# Mutating a nanobody against a BrnT family toxin

The target is a bacterial BrnT family toxin: MTGLRGKRWYFFVWDDDNEFHLSEHGVRFWEAEEVFFNPYVITPNKKKHGPNRYRIDGKTNGGRRLRLIFEDLGSSTARIITGWDL

The starting nanobody, numbered sequentially along the chain: QVQLVESGGGLVQPGGSLRLSCAASGSISNILIVGWYRQAPGEQRESVASMFSNGSTDYADSVKGRFTISRDNAKNTVALQMNSLKPEDTAVYYCHAIVRRGREYVEYWGQGTQVTVSS

Co-folded model of the target and the binder:
Amino acid sequence: MTGLRGKRWYFFVWDDDNEFHLSEHGVRFWEAEEVFFNPYVITPNKKKHGPNRYRIDGKTNGGRRLRLIFEDLGSSTARIITGWDL
Amino acid sequence: QVQLVESGGGLVQPGGSLRLSCAASGSISNILIVGWYRQAPGEQRESVASMFSNGSTDYADSVKGRFTISRDNAKNTVALQMNSLKPEDTAVYYCHAIVRRGREYVEYWGQGTQVTVSS
């Protein structure tokens, strides 16, 4: 884990595309955000989604286990691209 | 407005211990993450230890087994017990909190406390 230790994301970019992709898996935007504020594991996701994209595995406040793919935009900002139940 | 205040820094010999404390100067609710960061001269600020609202903790590999984050519910403070200190732990240590305020996430930083580990 090469440079993400201790990095946190507090701002999220939402548009119709990423909300739609999440909704296709029954994931609401606020559920996706919650994953970043509960214990999580991040791994690089280089092959499928390009640079600056990562997998985050964690739980919503309700205990739902999710995997999200997000893009790190810098300045504590993330764009969550898609996600699904684990 | 809320202000985080650190205490407990100082000069200590290698192998020694220090206990840092962080208190809020105002009312804070809905804390999502609270923790400690550190920054040595010429380096980027790095996370040392974090505590989530459910009590789970996360530590930098370089401090695992030596540092312990804890919360004192009676005093509403957060502490970092630092044992087996090494010269590499020399840095300014900052208290950090992320809270939810309405629909927003708000970040608070302390002003920092110096920890120096030297013979």
């Amino acid at each position: 884990m090469t440079g993400l230790r201790g990095k946190r994301w507090y701002f999220f970019v939402w548009d119709d595309d990423n909300e739609f992709h999440l909704s296709e898996h029954g994931v609401r935007f606020w559920e996706a955000e919650e994953v970043f504020f509960n214990p999580y594991v991040i791994t690089p996701n280089k092959k499928k989604h390009g640079p600056n994209r990562y997998r985050i595995d964690g739980k919503t406040n309700g205990g739902r286990r999710l995997r999200l793919i997000f893009e790190d935009l810098g300045s504590s900002t993330a764009r969550i691209i898609t996600g699904w139940d684990l | 407005q809320v202000q985080l205040v650190e205490s407990g820094g100082g000069l200590v010999q290698p192998g020694g211990s220090l206990r840092l404390s962080c208190a809020a100067s105002g009312s804070i609710s809905n804390i999502l993450i609270v923790g400690w960061y550190r920054q040595a001269p010429g380096e980027q600020r790095e996370s040392v230890a974090s505590m989530f609202s459910n009590g789970s903790t996360d530590y930098a590999d370089s401090v695992k087994g030596r540092f312990t984050i804890s919360r004192d519910n009676a005093k509403n403070t957060v502490a970092l017990q630092m044992n087996s200190l090494k010269p590499e732990d020399t840095a300014v240590y900052y208290c950090h909190a992320i809270v939810r305020r309405g629909r927003e996430y708000v970040e608070y930083w302390g002003q920092g406390t110096q920890v120096t580990v030297s013979s």

All structures and effects on binding here are computed predictions, not measurements.

## 1. Leu32Tyr and Tyr105Arg

The nanobody's Leu32 (CDR1) rests against target Phe37. Its Tyr105 (CDR3) lies against target Tyr10, Phe12 and Phe37 and hydrogen-bonds to Glu33. If we introduce Leu32Tyr and Tyr105Arg, should we expect the binder to improve?

No, expect a large decline. No reliable complex is predicted. Added bulk and charge may both suit this aromatic patch poorly.

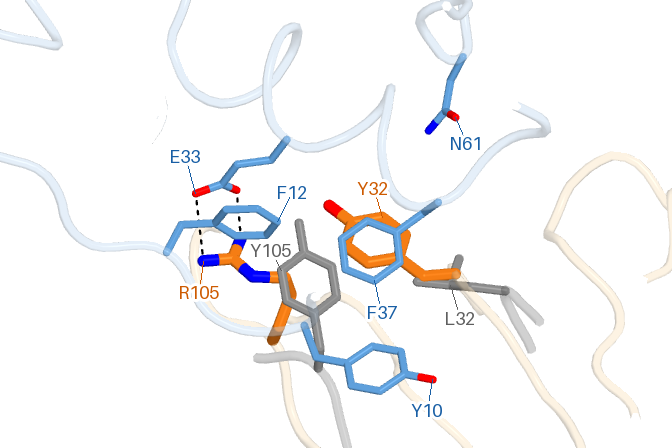
Tyr105Arg and Leu32Tyr near target Tyr10, Phe12, Glu33 and Phe37, with old side chains gray, new ones orange and target residues blue. Throughout, dashed lines are the polar contacts of just the one model drawn; a bond that most other predictions lack is treated as absent in the text.

## 2. Phe52Tyr, Ile98Phe and Glu107Phe

Phe52 (CDR2) covers target Phe37, Asn38 and Pro39. In CDR3, Ile98 touches target Tyr10 and Phe37, and Glu107 hydrogen-bonds to Tyr10. Are these three mutations good or bad for predicted binding?

Very bad. The binding position becomes uncertain. Two new rings could crowd Tyr10, and phenylalanine cannot make the glutamate's hydrogen bond.

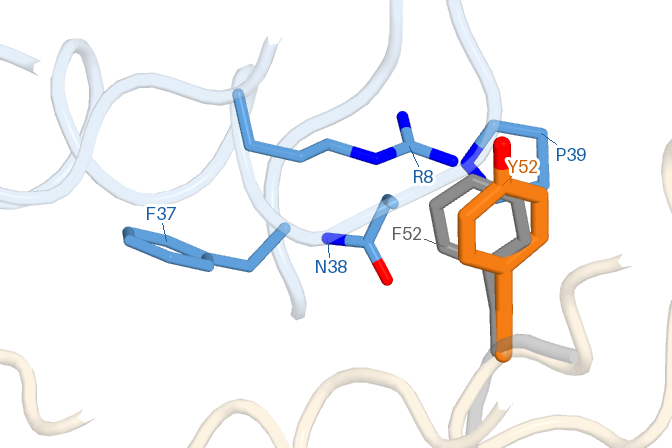
Phe52Tyr, overlaid on the earlier pose, with target Phe37, Asn38 and Pro39.

## 3. Ile98Val and Tyr105Asn

Ile98 and Tyr105 both contact target Tyr10 and Phe37, with Tyr105 also reaching Phe12 and Glu33. Is shrinking both a predicted upgrade over the starting design?

Yes, it's an upgrade, and this mutant becomes the current lead. Val98 keeps both contacts, while Asn105 hydrogen-bonds to the target's Tyr10 backbone and touches Phe11. Tyr10 loses the nanobody's Glu107 but gains Ile33 and His96, plus a hydrogen bond from framework Tyr37, which leaves the backbone of target Gly6. The smaller pair may let Tyr10 settle more snugly, though neither mutation can be credited alone.

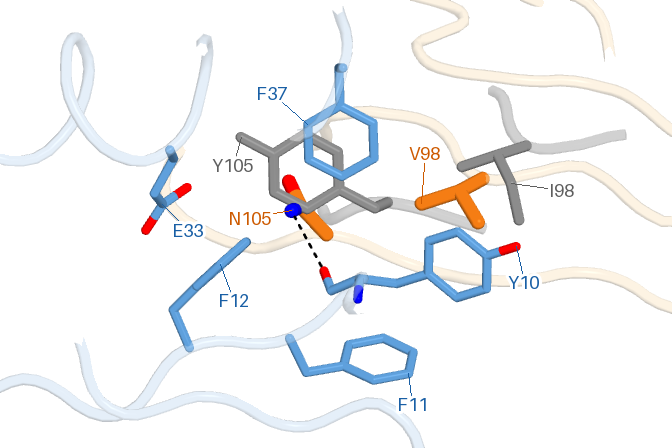
Tyr105Asn and Ile98Val with target Tyr10, Phe11, Phe12, Glu33 and Phe37.

## 4. Asp58Ser and Asn105Gly

Asp58 (CDR2) forms a salt bridge with target Arg8 and touches Leu4, while Asn105 holds the target's Tyr10 backbone. Is the modelled binder improved by these two mutations?

It appears not; predicted binding worsens sharply. No dependable complex emerges. Serine has no charge and glycine no side chain, so two polar anchors probably go at once.

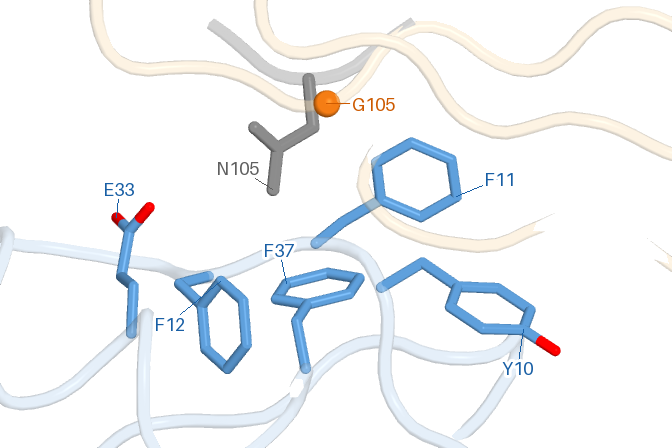
Asn105Gly, overlaid on the earlier pose, with target Tyr10 and Phe11.

## 5. Asp58Met, Val98Met and Asn105Phe

Asp58 pairs with target Arg8, Val98 touches Tyr10 and Phe37, and Asn105 bonds to the Tyr10 backbone. With methionine, methionine and phenylalanine in their places, should we expect improvement?

No, expect a steep decline. The nanobody cannot be placed with confidence. Extra hydrophobic surface seems a poor substitute for a salt bridge and a hydrogen bond.

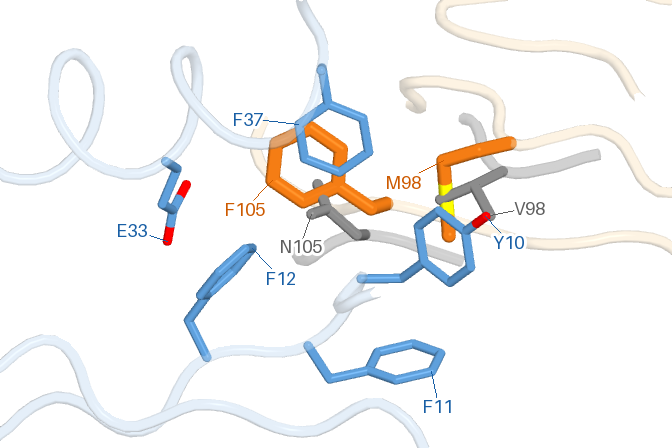
Asn105Phe and Val98Met with target Tyr10, Phe11 and Phe37.

## 6. Ile31Val, Asn54Leu and Ser56Asn

Ile31 (CDR1) has no lasting target contact. In CDR2, Asn54 grazes target Asn38 and Pro39, and Ser56 grazes Pro39. Good or bad for predicted binding: these three mutations?

Good, and the mutant becomes the current lead. Leu54 now rests against target Asn61 and Asn56 against Pro39, while Val31 stays clear. The nanobody's Asn105 also gains a hydrogen bond to target Glu33. Firmer contact along CDR2 is a plausible reason.

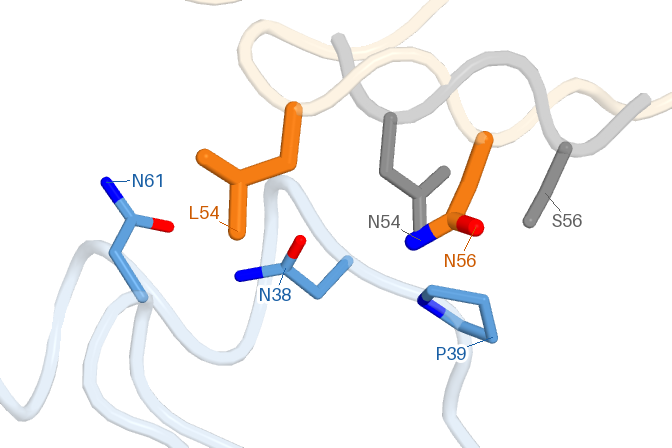
Asn54Leu and Ser56Asn with target Asn38, Pro39 and Asn61.

## 7. His96Leu and Arg103Val

In CDR3, His96 touches target Tyr10, and Arg103 forms a salt bridge with Glu19 while lying against Phe29. Is this pair of mutations a predicted upgrade over the current lead?

No, it's a downgrade. Leu96 still meets Tyr10, but Val103 loses both partners and Asn105 loses target Glu33. Framework Ser47 gains a backbone hydrogen bond with target Gly6, apparently too little to replace arginine's charge and reach.

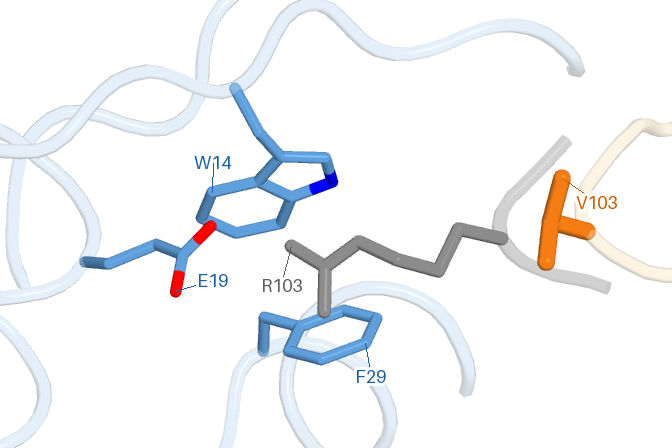
Arg103Val with target Trp14, Glu19 and Phe29.

## 8. Leu54Val and Asp58Thr

Leu54 leans on target Asn61, and Asp58 pairs with Arg8. Is the modelled binder improved by these two mutations?

It appears not; predicted binding worsens. Val54 only brushes target Asn38 and Asn61, and Thr58 offers Arg8 a hydrogen bond in place of the salt bridge. Shorter reach and lost charge could each contribute.

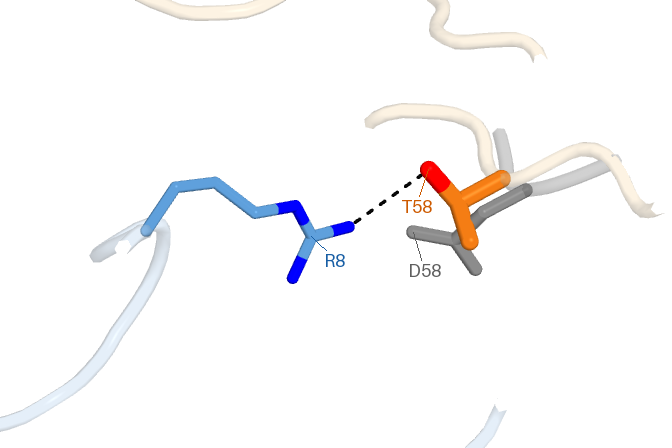
Asp58Thr with target Arg8.

## 9. Ile33Ser, Leu54Asn and Val98Arg

Ile33 (CDR1) contacts target Tyr10 and Phe37, Leu54 touches Asn61, and Val98 touches Tyr10. If we make all three polar, should we expect improvement?

No, expect a large decline. The predicted complex is unreliable. Earlier leads tolerated Asn54, so suspicion falls more on the loss of hydrophobic side chains around Tyr10.

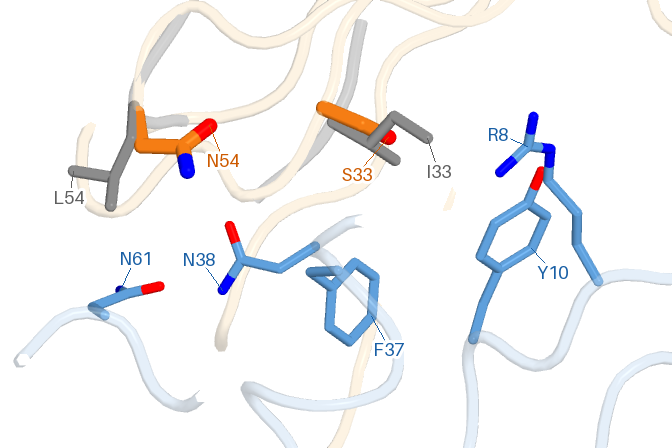
Ile33Ser and Leu54Asn, overlaid on the earlier pose, with target Tyr10, Phe37 and Asn61.

## 10. Asn30Gly, Ile33Val and Ser53Leu

Asn30 (CDR1) makes no steady contact, Ile33 meets target Tyr10 and Phe37, and Ser53 (CDR2) skims Asn61. Are these mutations good or bad for predicted binding?

Good, and this mutant is now the current lead. Gly30 stays clear, Val33 keeps only Tyr10, and Leu53 still just skims Asn61. The nanobody's Phe52 also loses target Asn38. These contacts do not explain the gain.

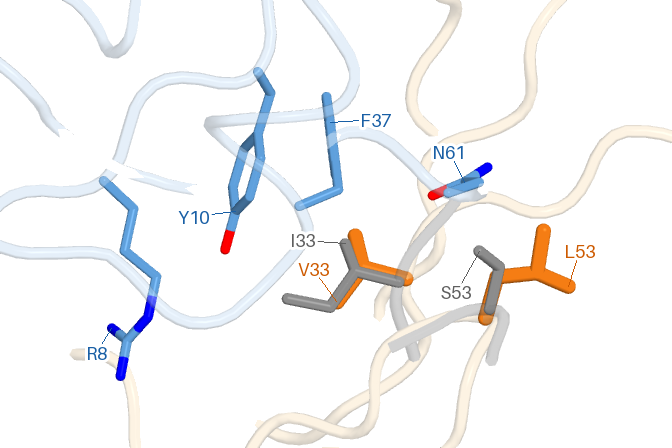
Ile33Val and Ser53Leu with target Tyr10, Phe37 and Asn61.

## 11. Phe52Trp, Asp58Gln and Arg103Leu

Phe52 sits against target Phe37, Asp58 pairs with Arg8, and Arg103 engages Glu19 and Phe29. Is this mutant a predicted upgrade over the current lead?

No, it's a major downgrade. Trp52 retains Phe37, but Gln58 hardly reaches Arg8 and Leu103 only grazes Phe29. Losing two salt bridges is the likeliest cause.

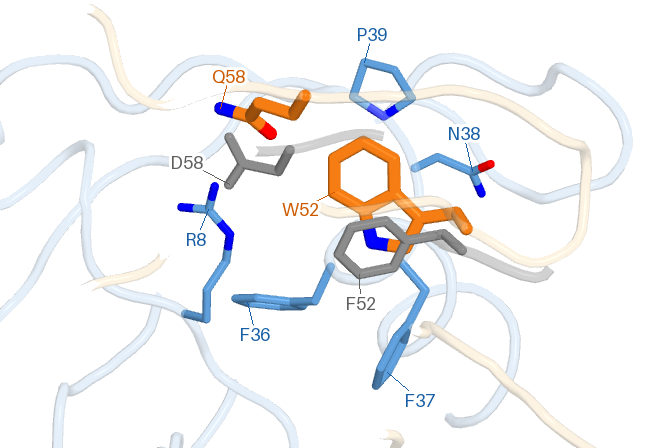
Phe52Trp and Asp58Gln with target Arg8 and Phe37.

## 12. Ser50Thr, Phe52Tyr and Asn105Phe

Ser50 (CDR2) brushes target Tyr10, and Phe52 contacts Phe37. Asn105 touches target Phe11 and hydrogen-bonds to Glu33 and the Tyr10 backbone. Is the modelled binder improved by these three mutations?

It appears not; predicted binding worsens greatly. No trustworthy pose results. Phenylalanine can make neither of Asn105's side-chain hydrogen bonds, though the other mutations may share the blame.

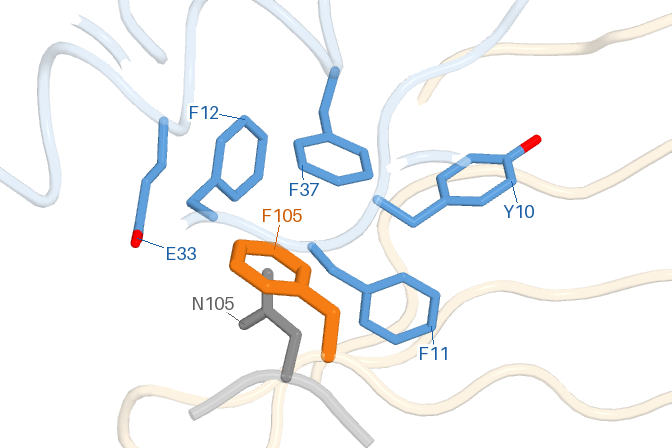
Asn105Phe with target Tyr10, Phe11 and Glu33.

## 13. Val33Thr, Asn56Trp and His96Lys

Val33 and His96 both touch target Tyr10, and Asn56 rests on Pro39. If we introduce these mutations, should we expect improvement?

No, expect a steep decline. Thr33 and Lys96 lose steady contact, and the nanobody's Tyr37 loses its hydrogen bond to target Tyr10. Trp56 leaves Pro39 and merely skims Arg8 and Phe37. The more polar replacements probably undo the pocket around Tyr10.

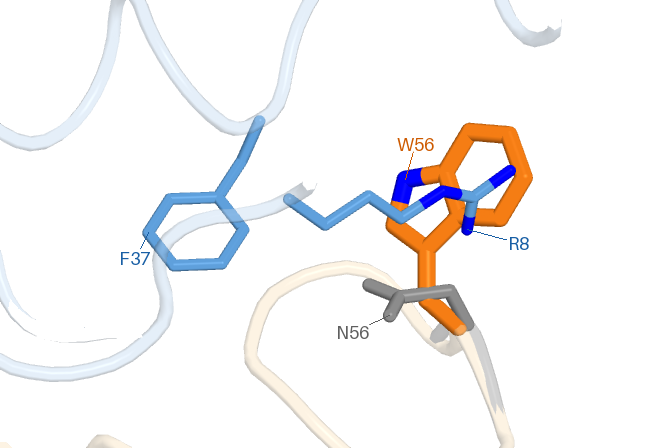
Asn56Trp with target Arg8 and Phe37, the old binder overlaid on the new pose.

## 14. Phe52Gly and Leu54Gly

Phe52 lies against target Phe37, and Leu54 against Asn61. Good or bad for predicted binding: removing both side chains?

Very bad. Gly52 scarcely meets Phe37 and Gly54 loses its contact, although the nanobody's Val33 picks up Phe37. CDR2 gives up much of its contact surface and may also become floppier.

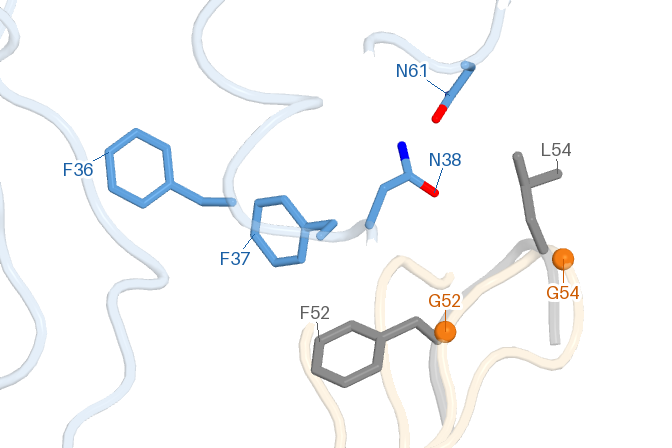
Phe52Gly and Leu54Gly with target Phe37, Asn38 and Asn61.

## 15. Phe52Ile, Val98Lys and Asn105Val

Phe52 contacts target Phe37, Val98 touches Tyr10, and Asn105 bonds to Glu33 and the Tyr10 backbone. Is this mutant a predicted upgrade over the current lead?

No, it's a severe downgrade. The prediction finds no convincing complex. The mutations remove a ring, put charge at a hydrophobic contact and discard a hydrogen-bonding amide, and any of these could matter.

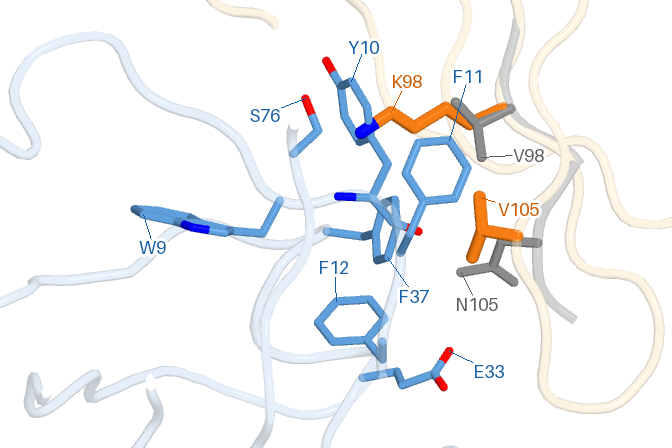
Asn105Val and Val98Lys, overlaid on the earlier pose, with target Tyr10, Phe11 and Glu33.

## 16. Leu53Val, Val98Thr and Arg103His

Leu53 skims target Asn61, Val98 touches Tyr10, and Arg103 engages Glu19 and Phe29. Is the modelled binder improved by these mutations?

It appears not; predicted binding falls sharply. The pose is again uncertain. Histidine, shorter and mostly neutral, is unlikely to keep the salt bridge, and threonine brings a hydroxyl to a hydrophobic contact.

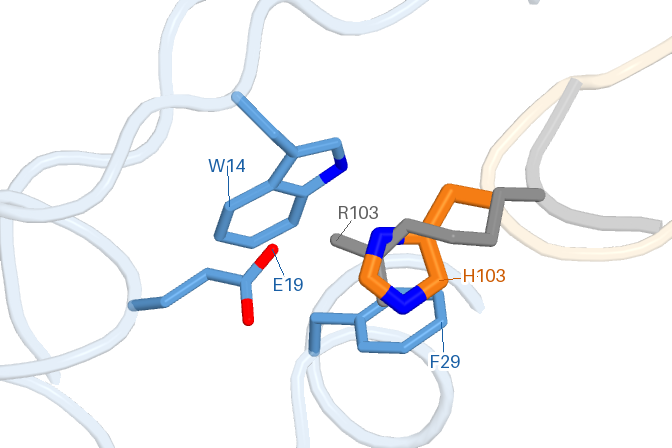
Arg103His with target Trp14, Glu19 and Phe29.

## What does this target want from a binder?

The best design is mutant 10, with a confidently modelled interface and far better predicted binding than the start. It carries Asn30Gly, Ile31Val, Ile33Val, Ser53Leu, Asn54Leu, Ser56Asn, Ile98Val and Tyr105Asn.

Its sequence: QVQLVESGGGLVQPGGSLRLSCAASGSISGVLVVGWYRQAPGEQRESVASMFLLGNTDYADSVKGRFTISRDNAKNTVALQMNSLKPEDTAVYYCHAVVRRGRENVEYWGQGTQVTVSS

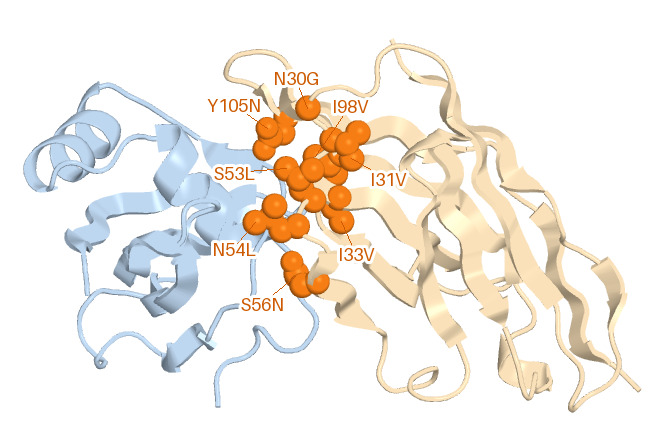
The final complex, with the target pale blue, the nanobody pale orange and side chains that differ from the start as orange spheres.

Every mutant combined mutations, so preferences at single positions are inferences.

Around target Tyr10, the predictions favor compact hydrophobic side chains, Val33 and Val98, supported by His96 and a hydrogen bond from Tyr37. They favor a small amide at 105, bonding to the target's Tyr10 backbone and Glu33 and joining the nanobody's Glu107 against Phe11. Target Phe37 is covered by Leu32 and the ring of Phe52, while Leu54 and Asn56 extend the interface to target Asn61 and Pro39.

They also favor keeping complementary charges: Asp58 for target Arg8, Arg103 for Glu19, and Arg100, never varied, for Glu33.

Avoid neutralizing 58 or 103, replacing Phe52 or Asn105, making 33 polar, or putting bulky or polar side chains at 98. Every mutant that did so was predicted to bind worse.